Engineer: The target is a LytR/AlgR family response regulator transcription factor from Cyclobacteriaceae, possibly just one domain: MPVPIYDILFLKADGLYTKVYTKTKTYVIRDILKDVLGDLPSSSFVRVHKSYLVNIKHINSFNSKELIIEDHTIPIRRGFYRELHQLTEIK

The starting minibinder is: SSLLLLILLAYVSGDEKALKKLGKMSEKEAKKLVKEFRKDQKEYLKKKGETPEEIQIISYDDFMKLYKKAKAAQ

Backbone model:
Amino acid sequence: MPVPIYDILFLKADGLYTKVYTKTKTYVIRDILKDVLGDLPSSSFVRVHKSYLVNIKHINSFNSKELIIEDHTIPIRRGFYRELHQLTEIK
Amino acid sequence: SSLLLLILLAYVSGDEKALKKLGKMSEKEAKKLVKEFRKDQKEYLKKKGETPEEIQIISYDDFMKLYKKAKAAQ
């Protein structure tokens, strides 16, 4: 089954809203991050922090505290570093 | 809530599943959906003081063109 390629890079919680970052523009929807995650393809998006969902295919690099997608630095929750190694092939 | 994400997936990503679901909606439903989405975006911008250049407000006309293409493809 093909995995769709999405232009969405990552999503960030902001109160009752979720900001959606793409390669071109940023959008907002009035929905909380938990519910948005439930409607996204689970194979592509992972909740790396209480306030962030990321598209794993767009991760450029990461360390124990944060990951990089394009010019964005995104915090990761404690202990997630090991999971991220398994989900990606970035060394 | 899931309907708002549907419009975003169809409009931004061209997601095939989202486009198919969008094309099954009546024109009345599609118009209501895009108006609700635009209202939410405008309310967010008013609360945060962010400019439209930072947060893209979806174009009603561009969305309706996409909807009509998706509906015709059914």

All structures and binding effects here are computed, not measured.

What does V12Y do? In the binder's first helix, V12 rests against target T22 and Y27.

Analyst: Predicted affinity decreases sharply. Tyrosine reaches only target Y27, which binder L8 stops touching. The ring is probably too bulky here.

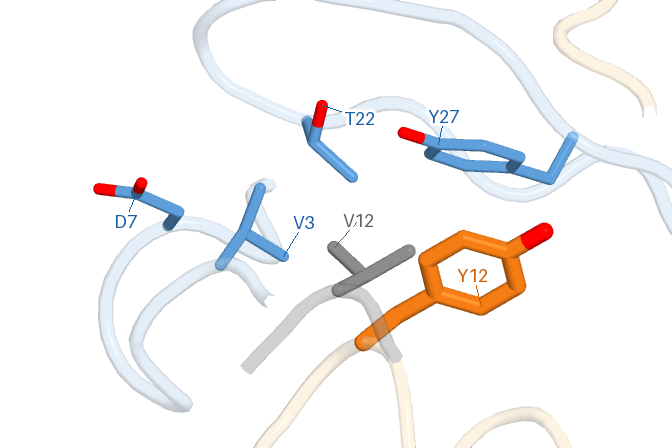
V12Y near target V3, D7, T22 and Y27, with the old side chain gray, the new one orange and target residues blue. Throughout, dashed lines are the polar contacts of just the one model drawn; the description keeps to bonds found in a majority of the models.

Engineer: And L5V with Y44I? L5 contacts target I29, V36, D39 and L40. Y44, in the binder's third helix, hydrogen-bonds to target D14 and lies against Y17, K19 and V28.

Analyst: This variant is predicted to bind worse. Valine keeps only target V36 and D39, and isoleucine only Y17 and V28. Either smaller side chain could be responsible.

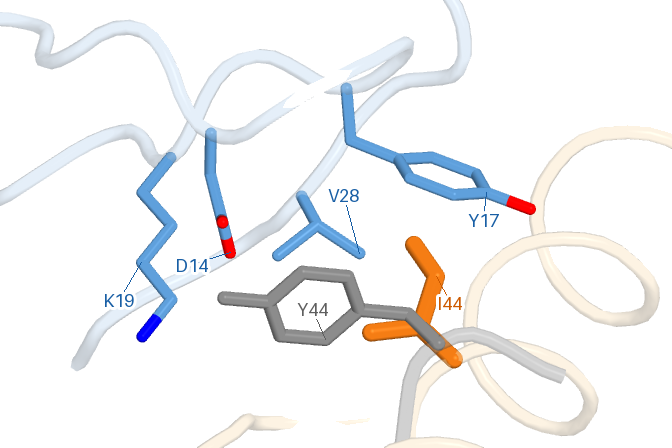
Y44I with target D14, Y17, K19 and V28.

Engineer: What about Y44L alone, replacing that same tyrosine?

Analyst: Predicted affinity is much lower. Leucine touches just target V28, suggesting that the ring's breadth and its hydrogen bond to D14 matter.

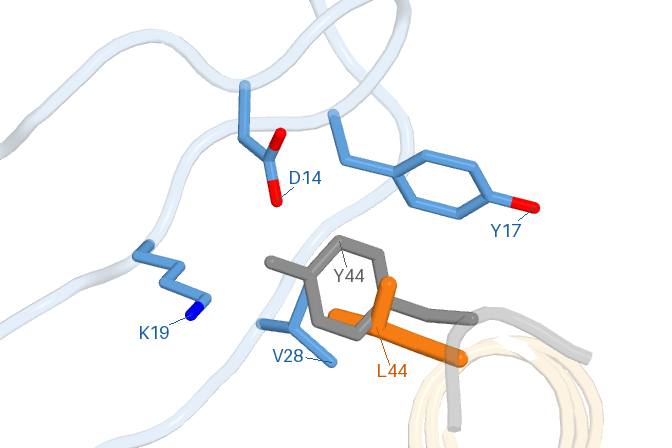
Y44L with target D14, Y17, K19 and V28.

Engineer: How does L3V fare? L3, early in the first helix, has no lasting contact with the target.

Analyst: It scores above the starting design and becomes the template. Valine makes no lasting contact either, but neighboring L4 gains target R30, so the effect may be indirect.

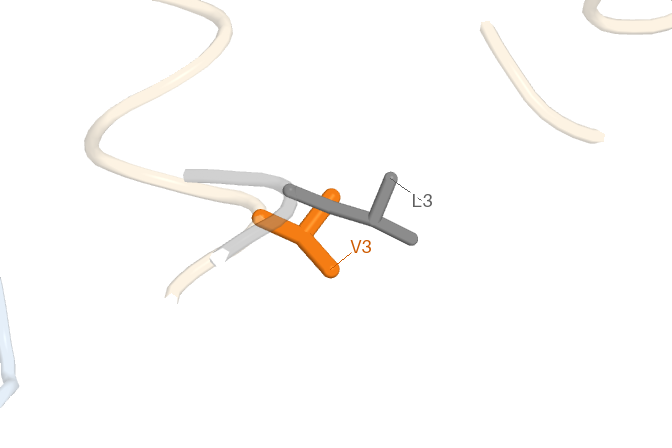
L3V, with no target residue close enough to draw.

Engineer: What about L4I with I58S? L4 touches target I29 and R30, and I58, in a binder loop, meets target Y27.

Analyst: Predicted affinity decreases. The new residues only graze target I29 and Y27, respectively, and the binder shifts position. Lost hydrophobic contact at either site could explain it.

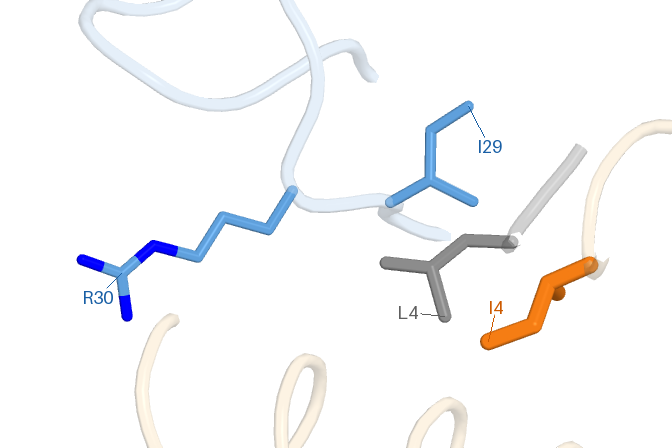
L4I with target I29 and R30.

Engineer: And S1T with L8F? The terminal S1 brushes target D31 and D39, while L8 sits against target V20, Y27 and I29.

Analyst: The variant scores below the template. Threonine only skims target D39. Phenylalanine keeps leucine's partners and adds target I8, but binder L4 loses I29. The ring may crowd its neighbor, though the two changes can't be separated.

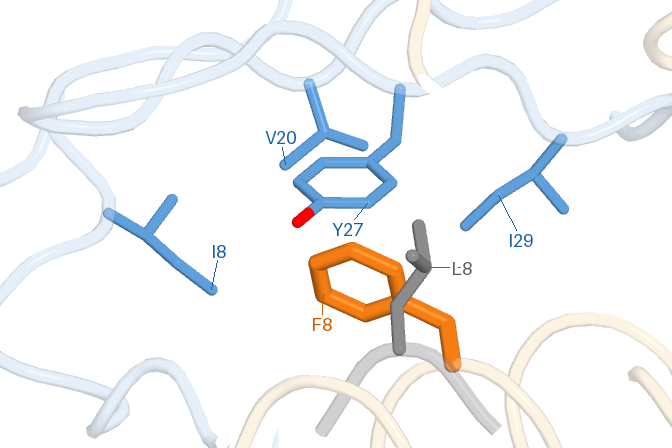
L8F with target I8, V20, Y27 and I29.

Engineer: What happens with S2R and G14Y, both in loops? S2 hydrogen-bonds to target D31 and, through its backbone, D39. G14 has no persistent partner.

Analyst: That is expected to be a weaker binder. Arginine forms a salt bridge with target D39 and tyrosine meets target P2, but the D31 bond goes and binder L4 loses I29 and R30. Those losses may outweigh the gains.

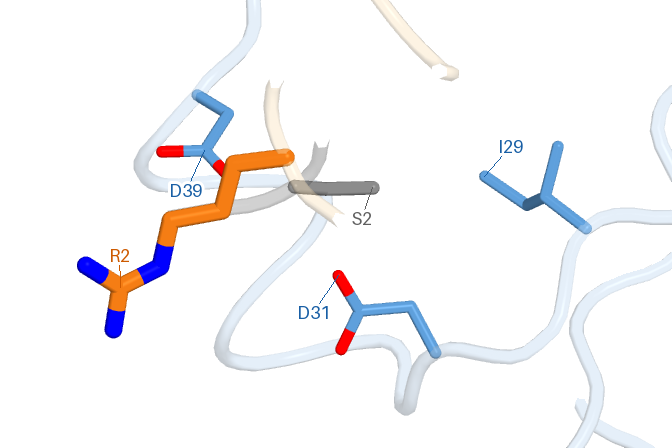
S2R with target I29, D31 and D39.

Engineer: And L8G, at the leucine against target V20, Y27 and I29?

Analyst: Predicted affinity is lower. Glycine loses those contacts, and binder L4 loses its own. A new salt bridge from binder E53 to target K19 apparently can't compensate. Glycine also tends to destabilize helices.

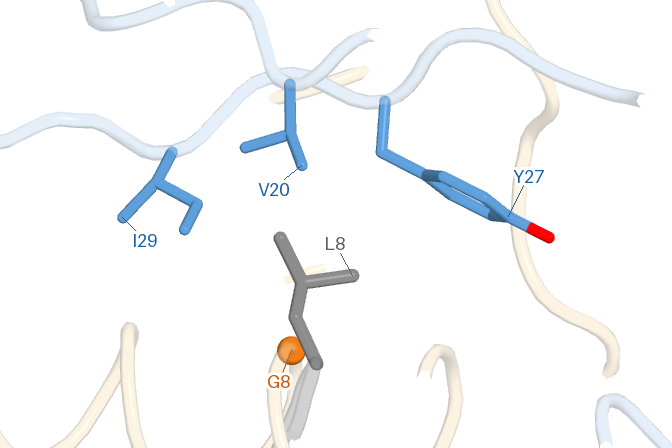
L8G with target V20, Y27 and I29.

Engineer: What about S2A with V12I? S2 bonds to target D31 and D39, and V12 touches T22 and Y27.

Analyst: The pair is predicted to bind worse. Alanine only brushes the two aspartates, while isoleucine trades target T22 for I8. The lost hydrogen bonds or isoleucine's fit could be the cause.

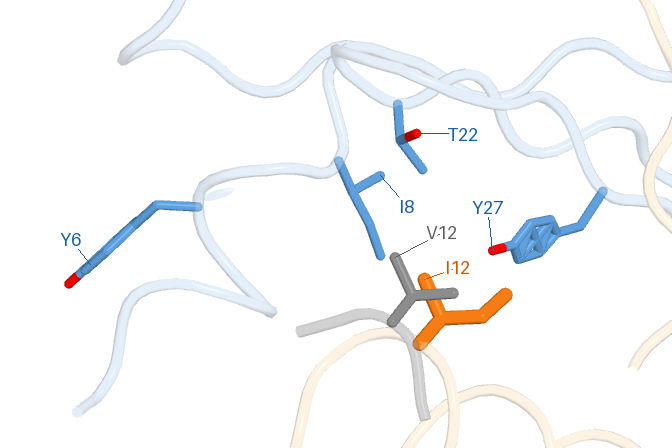
V12I with target Y6, I8, T22 and Y27.

Engineer: How does Y44W do, at the tyrosine spanning target D14, Y17, K19 and V28?

Analyst: It scores below the template. Tryptophan still hydrogen-bonds to target D14 and touches the other three, but fits less closely against D14. Tyrosine's shape and hydroxyl seem better matched to this partly charged surface.

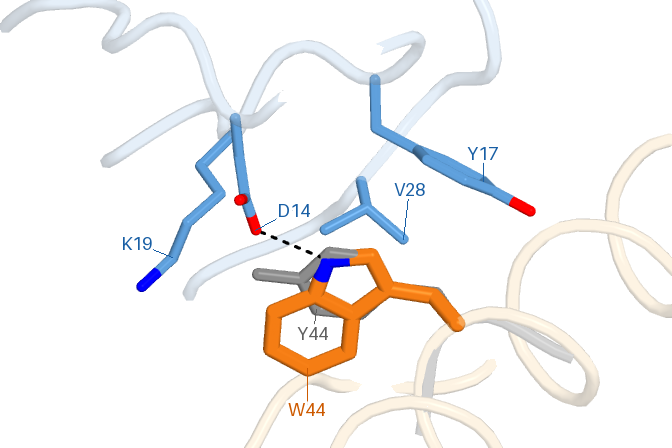
Y44W with target D14, Y17, K19 and V28.

Engineer: And L4F with V12M? L4 meets target I29 and R30, and V12 meets T22 and Y27.

Analyst: Predicted affinity increases, making this the template. Phenylalanine keeps only target I29, while methionine keeps both of valine's partners and adds I8. Its flexible chain may fit where branched or aromatic ones struggle, though either change could supply the gain.

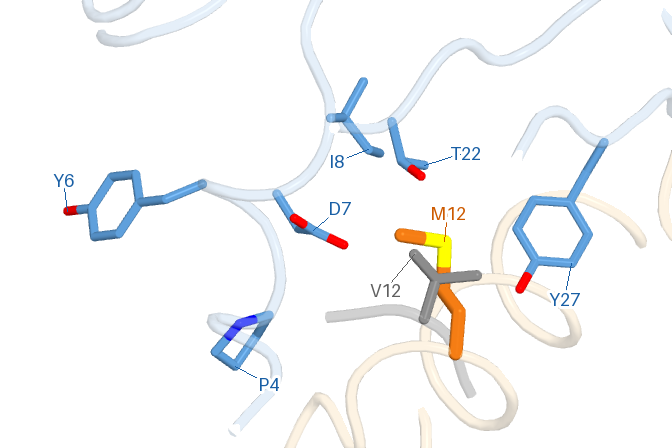
V12M with target P4, Y6, D7, I8, T22 and Y27.

Engineer: What does S13M do? S13, late in the first helix, now touches target P4.

Analyst: Predicted affinity decreases. Methionine merely grazes target P2 and P4, while binder M12 loses I8 and L5 loses I29. The longer side chain may disturb how the helix sits.

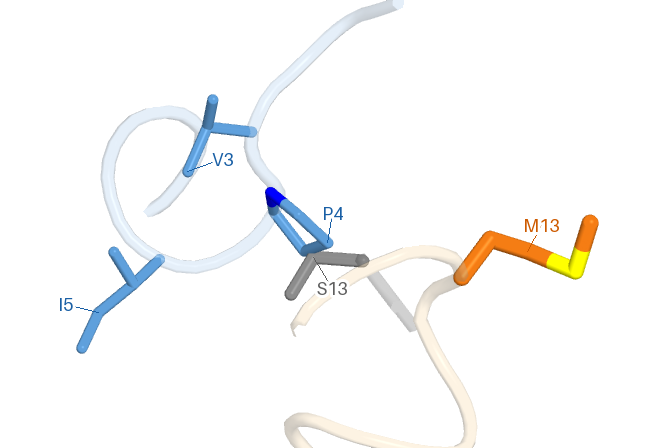
S13M with target V3, P4 and I5.

Engineer: What about S2A with G14K? S2 now touches target V36 besides bonding to D31 and D39, and G14 still lacks a partner.

Analyst: This is expected to be a stronger binder, and it becomes the template. Alanine nestles against target D31, D35, V36 and D39, keeping the backbone bond to D39. Lysine reaches target P2. Binder V3 and F4 gain backbone hydrogen bonds to D31, although M12 loses T22. Target D31 may now anchor the start of the helix, but S2A also appeared in a lower-scoring pair, so it can't take sole credit.

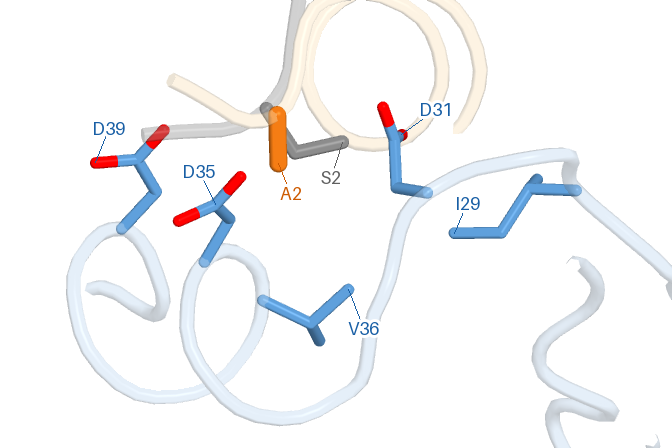
S2A with target I29, D31, D35, V36 and D39.

Engineer: And M12L? M12 contacts target V3, I8 and Y27, with a backbone-to-backbone hydrogen bond to that V3.

Analyst: The variant is predicted to bind worse. Leucine retains only target Y27, and binder S13 also loses its bond to the target's V3 backbone. Methionine's reach probably helps hold the target's N-terminal stretch.

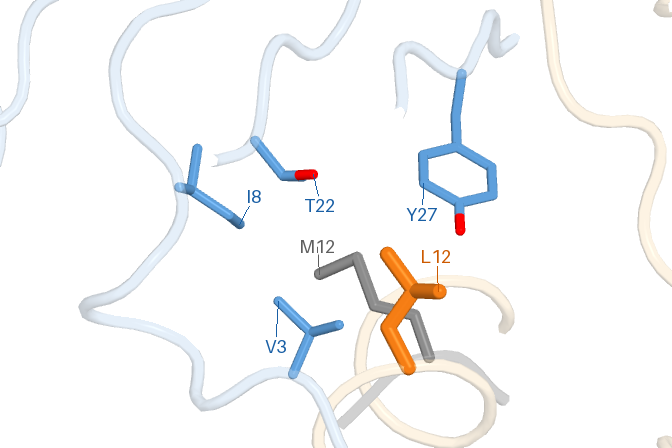
M12L with target V3, I8, T22 and Y27.

Engineer: What about D40E with Y44L, both in the third helix? D40 forms a salt bridge with target R30, and Y44 covers D14, Y17, K19 and V28.

Analyst: It scores far below the template. Glutamate preserves the bridge, but leucine loses target D14 and K19. Y44L is the likelier cause, given its large predicted cost alone.

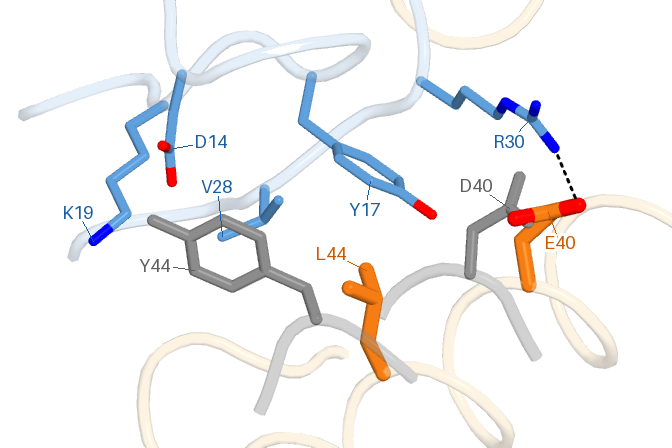
Y44L and D40E with target D14, Y17, K19, V28 and R30.

Engineer: How do V3R and I58W fare? Binder V3's backbone bonds to target D31, and I58 touches target Y27.

Analyst: Predicted affinity is much lower. The new residues make only glancing contact with those partners, and binder F4 also loses its backbone bond to D31. Disrupting that anchor may be costly, but the tryptophan could contribute too.

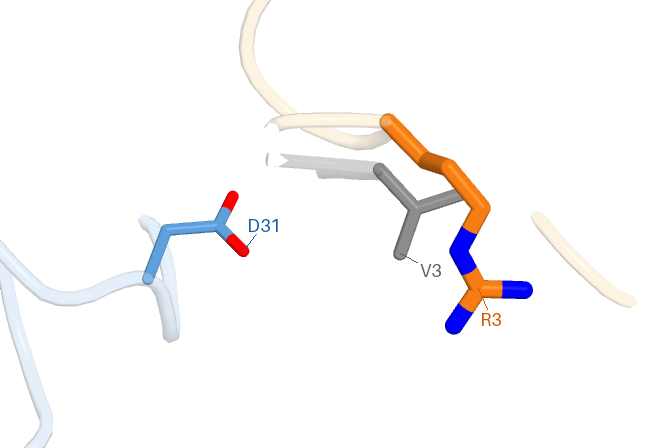
V3R with target D31.

Engineer: And S13D with E53M? S13 bonds to the target's V3 backbone and touches P4. E53, in a loop, has no regular partner.

Analyst: That is expected to be a weaker binder. M53 stays unengaged, D13 only brushes target Y6, and binder M12 loses target V3. Aspartate can't donate serine's side-chain hydrogen bond, which may explain it, though neither change is isolated.

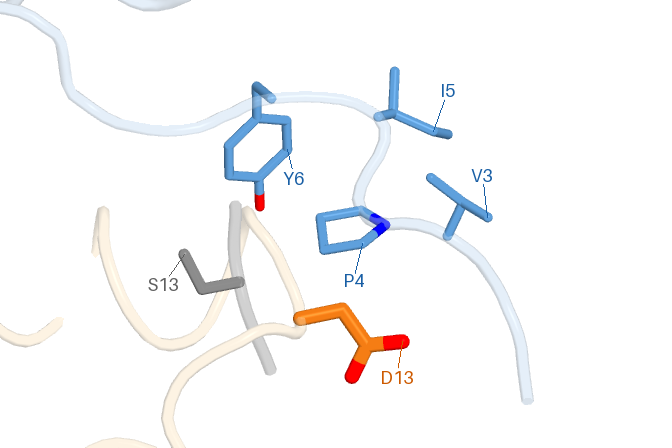
S13D with target V3, P4, I5 and Y6.

Engineer: Which design is best overall?

Analyst: The template carrying S2A, L3V, L4F, V12M and G14K. It has a confidently modelled interface and is predicted to bind far better than the starting design.

Its sequence is: SAVFLLILLAYMSKDEKALKKLGKMSEKEAKKLVKEFRKDQKEYLKKKGETPEEIQIISYDDFMKLYKKAKAAQ

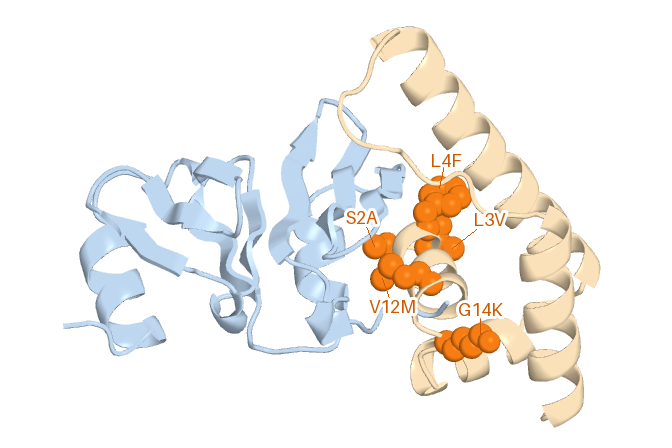
The final complex, with the target pale blue, the binder pale orange and side chains that differ from the start as orange spheres.

Engineer: What does this target want from a binder?

Analyst: The predictions favor tyrosine at binder position 44, lying across target Y17, K19 and V28 and hydrogen-bonding to D14. On either side, binder D40 and K48 form salt bridges with target R30 and D14.

Along the first helix, they favor hydrophobic F4, L5 and L8 around target I29, with flexible M12 reaching target V3, I8 and Y27. Small A2 and V3 accompany the backbone bonds to target D39 and D31, and S13 bonds to the target's N-terminal backbone. Support for A2, F4, L5 and K14 comes only from paired changes.

They disfavor aliphatic residues or tryptophan at 44, glycine at 8, tyrosine or leucine at 12, and methionine at 13. Less certainly, they argue against arginine at 2 or 3 and against replacing I58.